# Mutating a minibinder against xanthine phosphoribosyltransferase

The target is xanthine phosphoribosyltransferase from a Clostridiales bacterium.

Target sequence: MRALRQAIKESGIGIGTDIVKVSSFLNHGLDTGLLFEMGEAVARHFEADHPELVMTVEASGIALALTTAHALGNLPVVFCKKTPAKNLDDASYTTSCTSFTRGTNYMMRCEKNLIKPNTRVLIVDDFLANGAAIRGMLDIISQAQAIPVGAAVAIEKGFQPGGQQLRHEGIKLLSLSIVQEIRDGVIHLKDD

Starting binder: SEEEEEKEEIKEEIEWLKEIVEAFERNITFLLKRGMNNSPQIKYYKIRRKVSRGEIEELEERLR

The two are predicted to dock like this:
């Protein structure tokens, strides 16, 4: 997506080898024109999969999820909440993004009444790094006996394993941009 | 003790992974009933089930 690549080049900040800062247009600040263009691009990619619900996780993924759902014909959006493990109840599907071997430390939850069985669900998020958020949402979709049609992200960190692993495992994954590396403060995008 | 606390954390992780495996198994069965035998969704959940079972085995070895 050309507009997103341009925004990353003009306003994105690379820090060290692993941080992509996009606070002027995607995270802290929001560029509404860009967000609606991104929503249209995601919608065009997934419309043939007939999604019925867009799912994301709080907080920064909600904006792209909203514009995507709008472009798909005003689908409902559901976002998962991050929560401490010990305040769970039977009204929510839950999963842990905590692994003794992986070091990710949060619980993800979604109220059961928000996802009906057989619902075709498109996952949307702003970033993809190691894939923990998308895997958590795939787990919640499994618990709900719903159907994940795929996942879309604005920015994939291509130097981390999440995108490659998810694609290898059969997930239809659209990344609107892929960061190949960060070197000397410069963000290098795939297909530049 | 620190060793006993570590073993309890490992046991809790094993129990959580078993619940996750059961959820994958239920969804795989559900998808098979819908005739989605070769779907990417079944492929994904079968792979994750295998990975989680491997993690359980690894953690169980550490308790011995």
């Amino acid at each position: 997506m050309r507009a997103l690549r341009q925004a990353i080049k003009e306003s994105g900040i690379g820090i060290g080898t692993d941080i992509v800062k996009v606070s002027s247009f995607l995270n802290h600040g929001l560029d509404t024109g860009l967000l609606f263009e991104m929503g249209e691009a995601v919608a065009r990619h997934f419309e043939a999969d007939h999604p019925e619900l867009v799912m994301t996780v709080e907080a920064s993924g909600i904006a792209l999820a909203l514009t995507t759902a709008h472009a798909l014909g005003n689908l409902p959006v559901v976002f998962c909440k991050k929560t401490p493990a010990k305040n769970l109840d039977d009204a929510s599907y839950t999963t842990s993004c905590t692994s003794f071997t992986r070091g990710t430390n949060y619980m993800m939850r979604c109220e059961k009444n928000l996802i009906k069985p057989n619902t075709r669900v498109l996952i949307v998020d702003d970033f993809l790094a190691n894939g923990a958020a998308i895997r958590g949402m795939l787990d919640i979709i499994s618990q709900a006996q719903a159907i994940p049609v795929g996942a879309a992200v604005a920015i994939e960190k291509g130097f981390q394993p999440g995108g490659q692993q998810l694609r290898h495992e059969g997930i239809k994954l659209l990344s609107l941009s892929i960061v190949q590396e960060i070197r000397d403060g410069v963000i290098h995008l795939k297909d530049d | 003790s620190e060793e006993e606390e570590e073993k309890e954390e490992i046991k809790e992780e094993i129990e959580w992974l078993k619940e996750i495996v059961e959820a994958f198994e239920r969804n795989i069965t559900f998808l098979l009933k819908r005739g989605m035998n070769n779907s990417p969704q079944i492929k994904y959940y079968k792979i994750r089930r295998k990975v989680s079972r491997g993690e359980i085995e690894e953690l169980e070895e550490r308790l011995r």

All structures and binding effects here are computed, not measured.

## R48->D

Is R48->D likely to strengthen binding? No, it probably weakens it. The binder's R48, on helix 2, forms a salt bridge with the target's E169 and packs against its R135 despite their like charges. With aspartate, the binder has no reliable placement, perhaps because an acid now faces E169. The starting design remains the reference, the best so far.

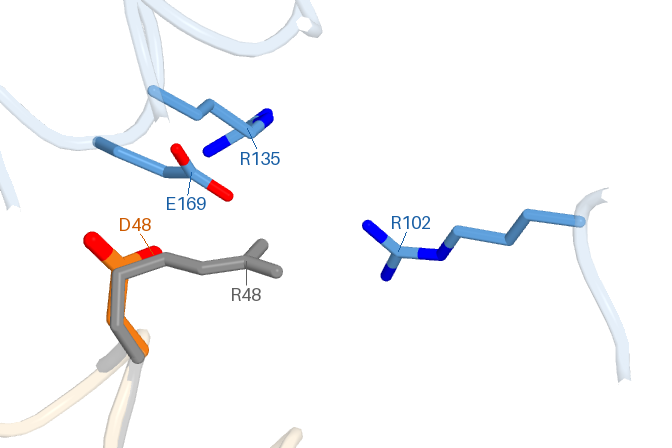
R48->D overlaid on the earlier pose near target R135 and E169, with the old side chain gray, the new one orange and target residues blue. Only one of the repeated predictions is pictured each time, with dashes for its possible hydrogen bonds; the text follows the consensus of the predictions, so the two can differ.

## N27->G

Should I prioritize N27->G when choosing binders to make? No, predicted binding falls. N27, on the binder's helix 1, rests against the target's S142. Glycine removes that side chain and tends to loosen helices, either of which could explain why the docking becomes uncertain. N27 stays.

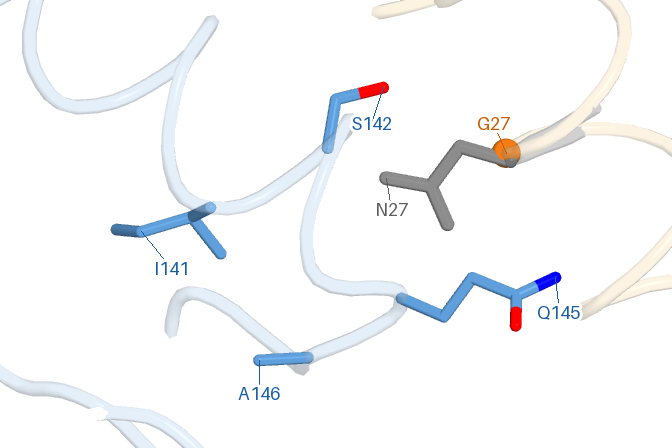
N27->G overlaid on the earlier pose near target S142.

## N27->S

How does N27->S affect recognition of the target? Predicted recognition improves greatly. Where asparagine only packed against the target's S142, serine hydrogen-bonds to both its backbone and its side chain. A small hydroxyl seems to suit this spot, even though the binder's Y44 loses its hydrogen bond to target R135. This becomes the reference.

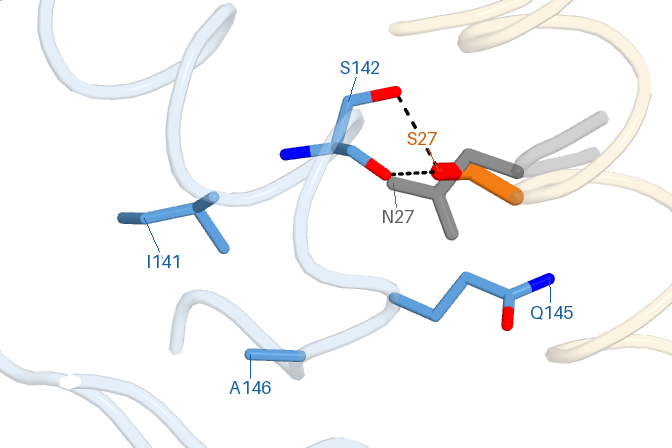
N27->S beside target S142.

## F24->Q/R34->Y/Y45->S

Is F24->Q/R34->Y/Y45->S likely to tighten binding? No, it probably weakens it severely. In the reference, F24 lies against target D139 and S142, while R34 hydrogen-bonds to target N118 and touches I147. Y45 bonds to the target's L138 backbone and covers S142 and P148.

The variant finds no convincing binding position. Losing the rings at 24 and 45 is a plausible cause, but the mutations can't be judged separately. None is kept.

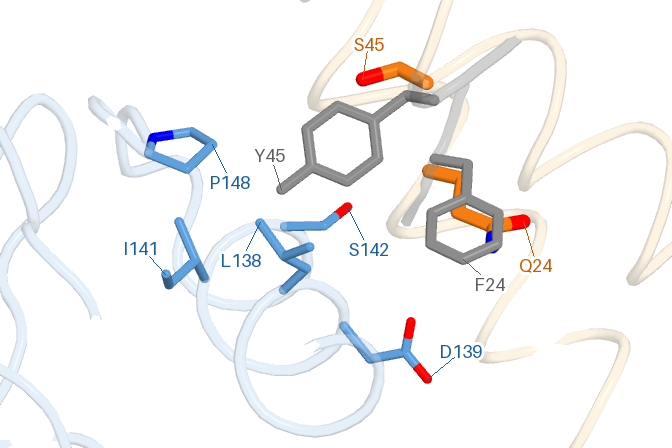
Y45->S and F24->Q overlaid on the earlier pose near target L138, D139, S142 and P148.

## K43->Q

Does K43->Q deserve priority? No, binding is expected to drop. Like the lysine it replaces on helix 2, glutamine hydrogen-bonds to the target's H168 backbone and packs on E169, so the contacts don't explain the drop. Lysine's positive charge may help near that glutamate, and K43 stays.

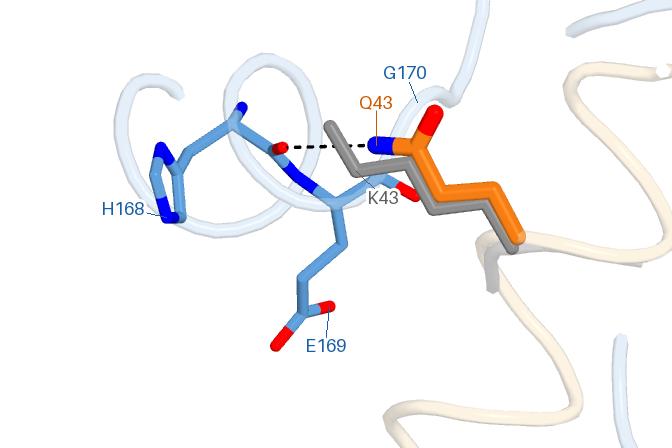
K43->Q beside target H168 and E169.

## F30->W

What does F30->W do to recognition? It suffers badly in the prediction. F30, on helix 1, sits against the target's N118, Q145 and I147. With tryptophan the complex can't be modelled with confidence, suggesting that the larger ring is hard to fit here. The reference is unchanged.

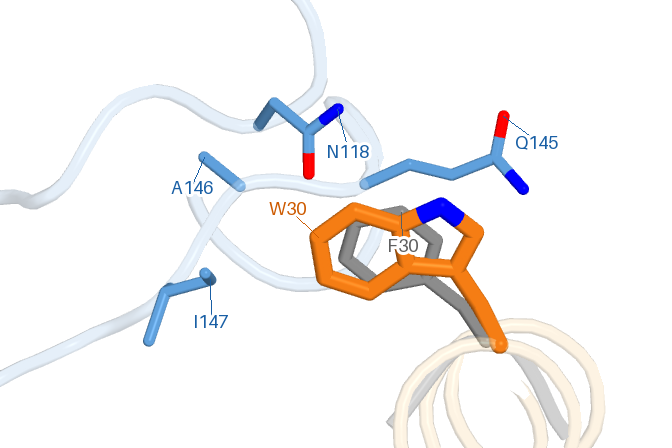
F30->W near target N118, Q145 and I147.

## L31->Y

Is L31->Y likely to strengthen binding? Yes, likely. Leucine on helix 1 only grazes the target's I147. Tyrosine packs against it and hydrogen-bonds to the A146 backbone, apparently using both its ring and its polar tip on this loop.

Elsewhere, binder I20, Q41 and Y45 gain packing on target Q143, I147 and L138 respectively, while F30 loses touch with Q145. This is the new reference.

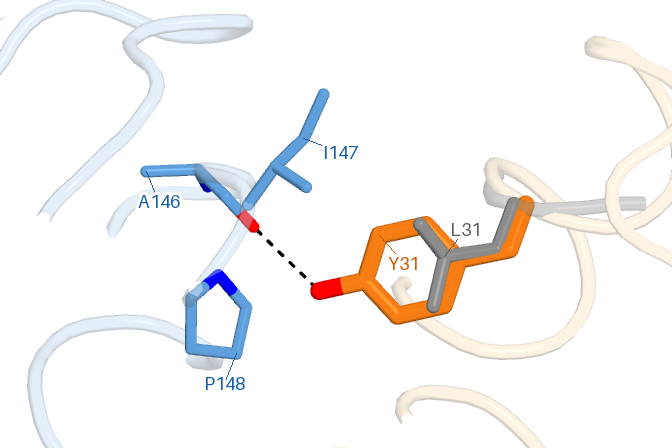
L31->Y beside target A146 and I147.

## F24->N

Should F24->N go on the list to make? No, predicted binding falls sharply. The binder's F24 covers target D139 and S142, and asparagine leaves no trustworthy docking. Together with the earlier variant containing Q24, this suggests that a smaller polar amide can't replace the broad ring. F24 stays.

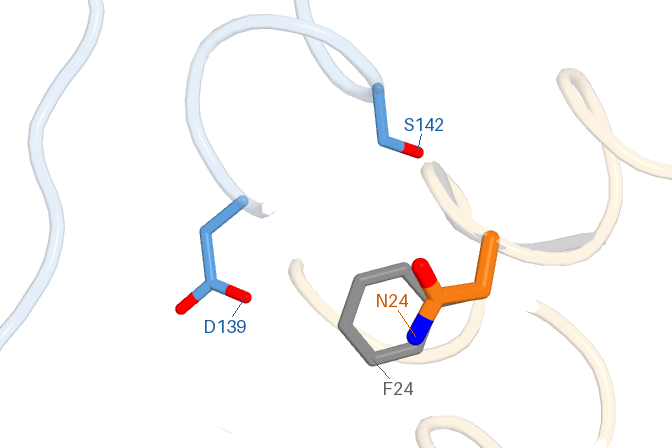
F24->N overlaid on the earlier pose near target D139 and S142.

## Y45->F

How does recognition respond to Y45->F? The modelled loss is large. Y45, on helix 2, packs against target L138, S142 and P148 and hydrogen-bonds to the L138 backbone. Phenylalanine lacks only the hydroxyl, yet the binder's placement becomes doubtful, which points to that bond being valuable. Y45 stays.

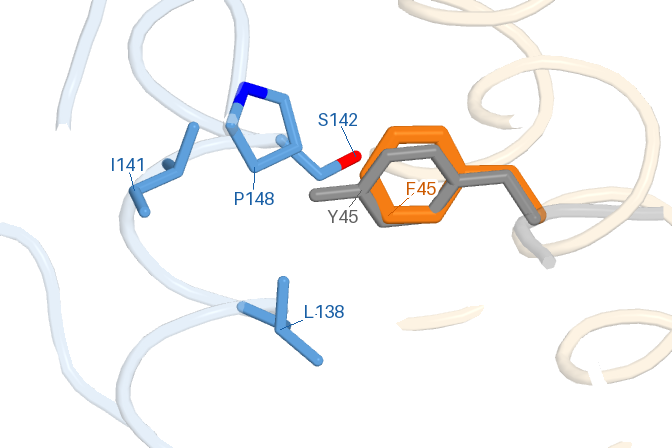
Y45->F near target L138, S142 and P148.

## Y44->W

Is Y44->W likely to help binding? No, it probably hurts a great deal. The binder's Y44 packs on target L138, E169 and I171, with a backbone-to-backbone hydrogen bond to E169. Tryptophan keeps the packing and extends it to R135 and L166, but loses that bond.

Binder R48 also loses its contacts with target R135 and E169, and R34 its bond to N118. The bulkier ring may shift how the binder sits. It is not kept.

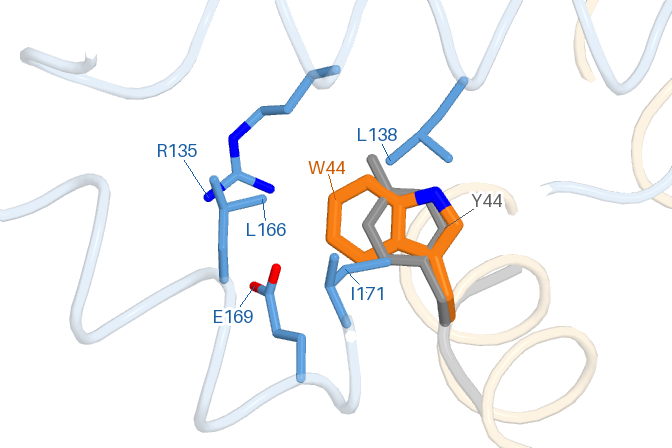
Y44->W among target R135, L138, L166, E169 and I171.

## E13->M

Should I prioritize E13->M? There is no particular reason to, as predicted binding is about the same. On helix 1, E13 packs against target F100, whereas methionine just brushes K86. Binder W16 gains a hydrogen bond to target T94, while Y44's backbone bond and R48's salt bridge to target E169 disappear.

These changes may offset each other, and they caution against blaming the previous step on those lost bonds alone. The reference keeps E13.

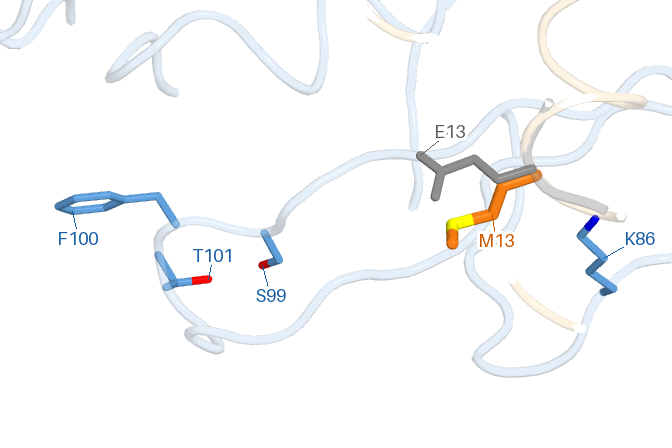
E13->M near target K86 and F100.

## K43->N

What is the effect of K43->N on recognition? It is predicted to suffer. Asparagine gives up lysine's bond to the target's H168 backbone and its packing on E169, bonding to the E169 backbone instead. Both amides tried here do worse, consistent with a preference for lysine's length and charge. K43 stays.

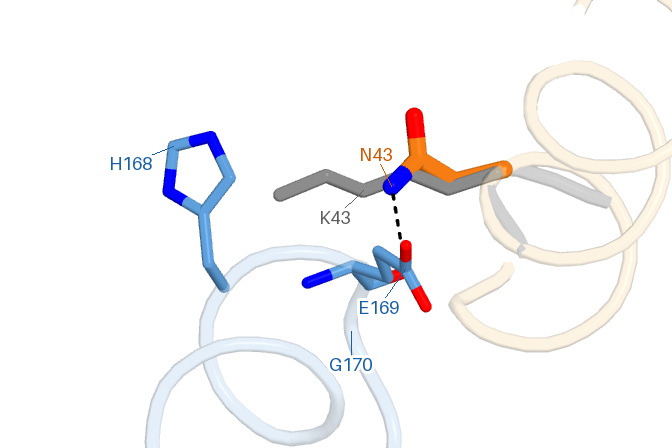
K43->N beside target H168 and E169.

## Y31->R

Is Y31->R likely to strengthen binding? No, it probably weakens it considerably. Arginine replaces the ring that lies on target I147 and bonds to the A146 backbone, and no dependable binding mode emerges. A flexible, charged chain seems a poor substitute on this nonpolar stretch, so Y31 remains.

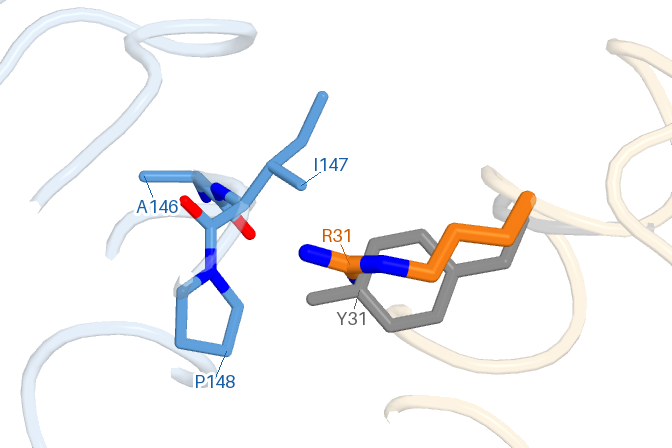
Y31->R overlaid on the earlier pose near target A146 and I147.

## I20->K/F30->M/R34->K

Is I20->K/F30->M/R34->K worth prioritizing? Yes, predicted binding rises. All three sit on helix 1. I20 packed against target D139 and Q143; lysine keeps the D139 contact and makes a salt bridge with it. M30 rests on target Q145, where F30 touched N118 and I147. K34 trades arginine's hydrogen bond to target N118 for packing on I147.

The new charge pair is an appealing explanation, but no variant isolates it. All three enter the reference together.

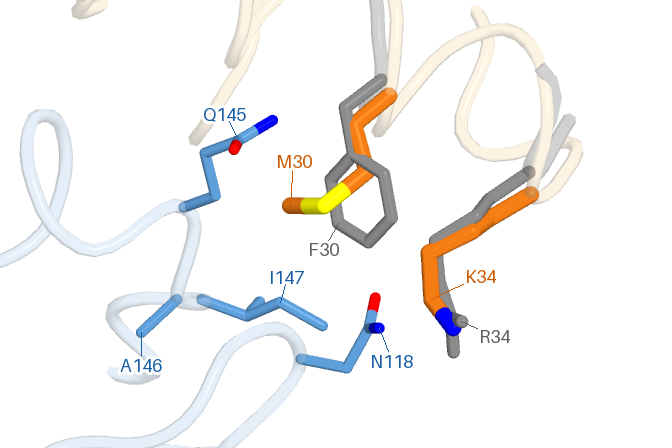
F30->M and R34->K near target N118, Q145 and I147.

## E19->F

How does E19->F change recognition? It worsens in the prediction. E19, on helix 1, has no lasting contact with the target. Phenylalanine reaches target Q143, and binder E13 gains packing on target F100, so the contacts leave the decline unexplained. E19 stays.

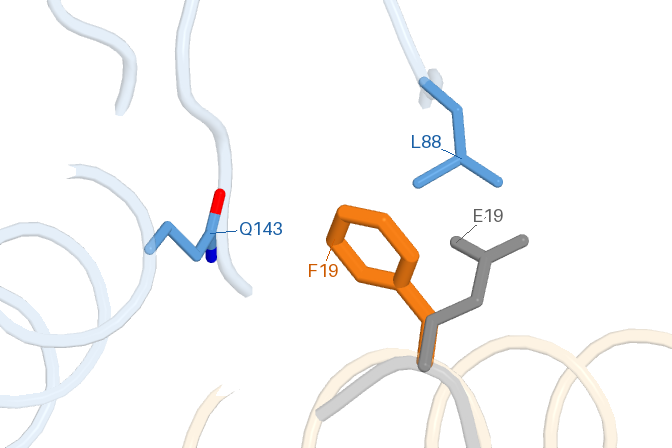
E19->F near target L88 and Q143.

## E15->A/E19->F/Y45->F

Is E15->A/E19->F/Y45->F likely to improve binding? No, it probably weakens it. Binder position 15 makes no consistent target contact with either residue, and F19 again touches target Q143. F45 retains the packing on target L138, S142 and P148 but loses the bond to the L138 backbone.

Phenylalanine at 45 can therefore dock in this setting. Both E19->F and Y45->F fared worse alone, so neither takes sole blame, and the reference stands.

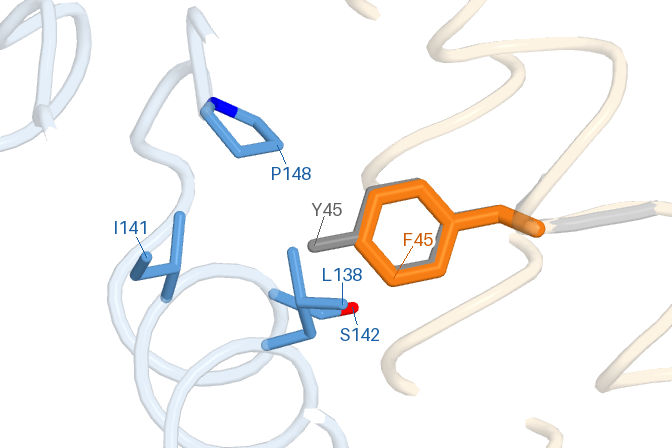
Y45->F among target L138, S142 and P148.

## Y44->K

Should I prioritize Y44->K? No, computed binding drops steeply. In this reference, Y44 again hydrogen-bonds to target R135, alongside its packing on L138, E169 and I171 and its backbone bond to E169. With lysine, the binder's position is unresolved, possibly because a charge now lies near R135 and a hydrophobic patch. Since tryptophan also fared poorly, tyrosine's particular shape seems to matter, and it stays.

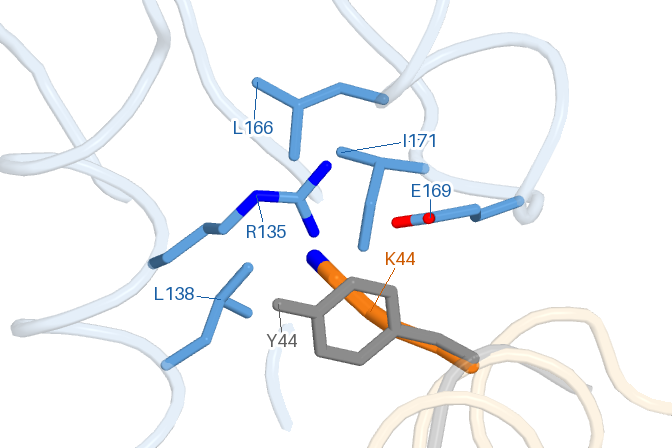
Y44->K overlaid on the earlier pose near target R135, L138, E169 and I171.

## What this target wants from a binder

The best design carries I20->K/N27->S/F30->M/L31->Y/R34->K. It is predicted to bind far better than the start, with a confidently modelled interface.

Final binder: SEEEEEKEEIKEEIEWLKEKVEAFERSITMYLKKGMNNSPQIKYYKIRRKVSRGEIEELEERLR

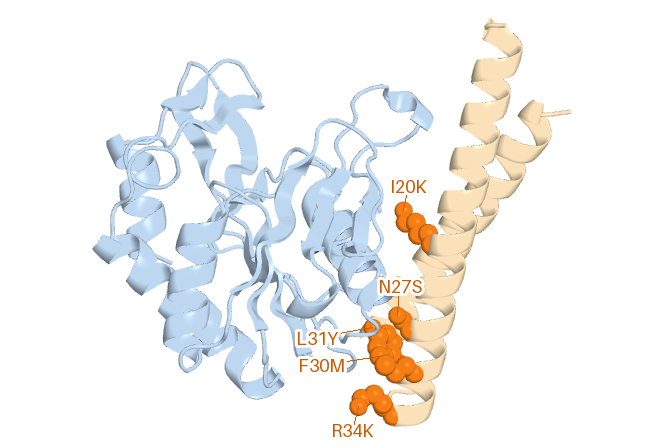
The final complex, with the target pale blue, the binder pale orange and side chains that differ from the start as orange spheres.

On the binder's helix 1, the predictions favor a small hydroxyl at 27 to bond with target S142, phenylalanine at 24 over D139 and S142, and tyrosine at 31 against A146 and I147. K20, M30 and K34 are favored as a set, contacting target D139, Q145 and I147 respectively.

On helix 2, they favor tyrosine at 44 over target L138 and I171, and tyrosine at 45, whose hydroxyl can bond to the L138 backbone. Long, positive side chains are preferred at 43 and 48, beside target E169. Binder W16, A23, P40, Q41 and I47 also touch the target, but their preferences are untested.

The predictions argue against tryptophan at 30 or 44, a positive charge at 31 or 44, amides at 24 or 43, glycine at 27, phenylalanine at 19 or 45, and aspartate at 48. Extra contact alone is no guide: the modelled gains come with hydrogen bonds to the target's backbone or a complementary charge, while the key aromatic rings at 24, 44 and 45 stay in place.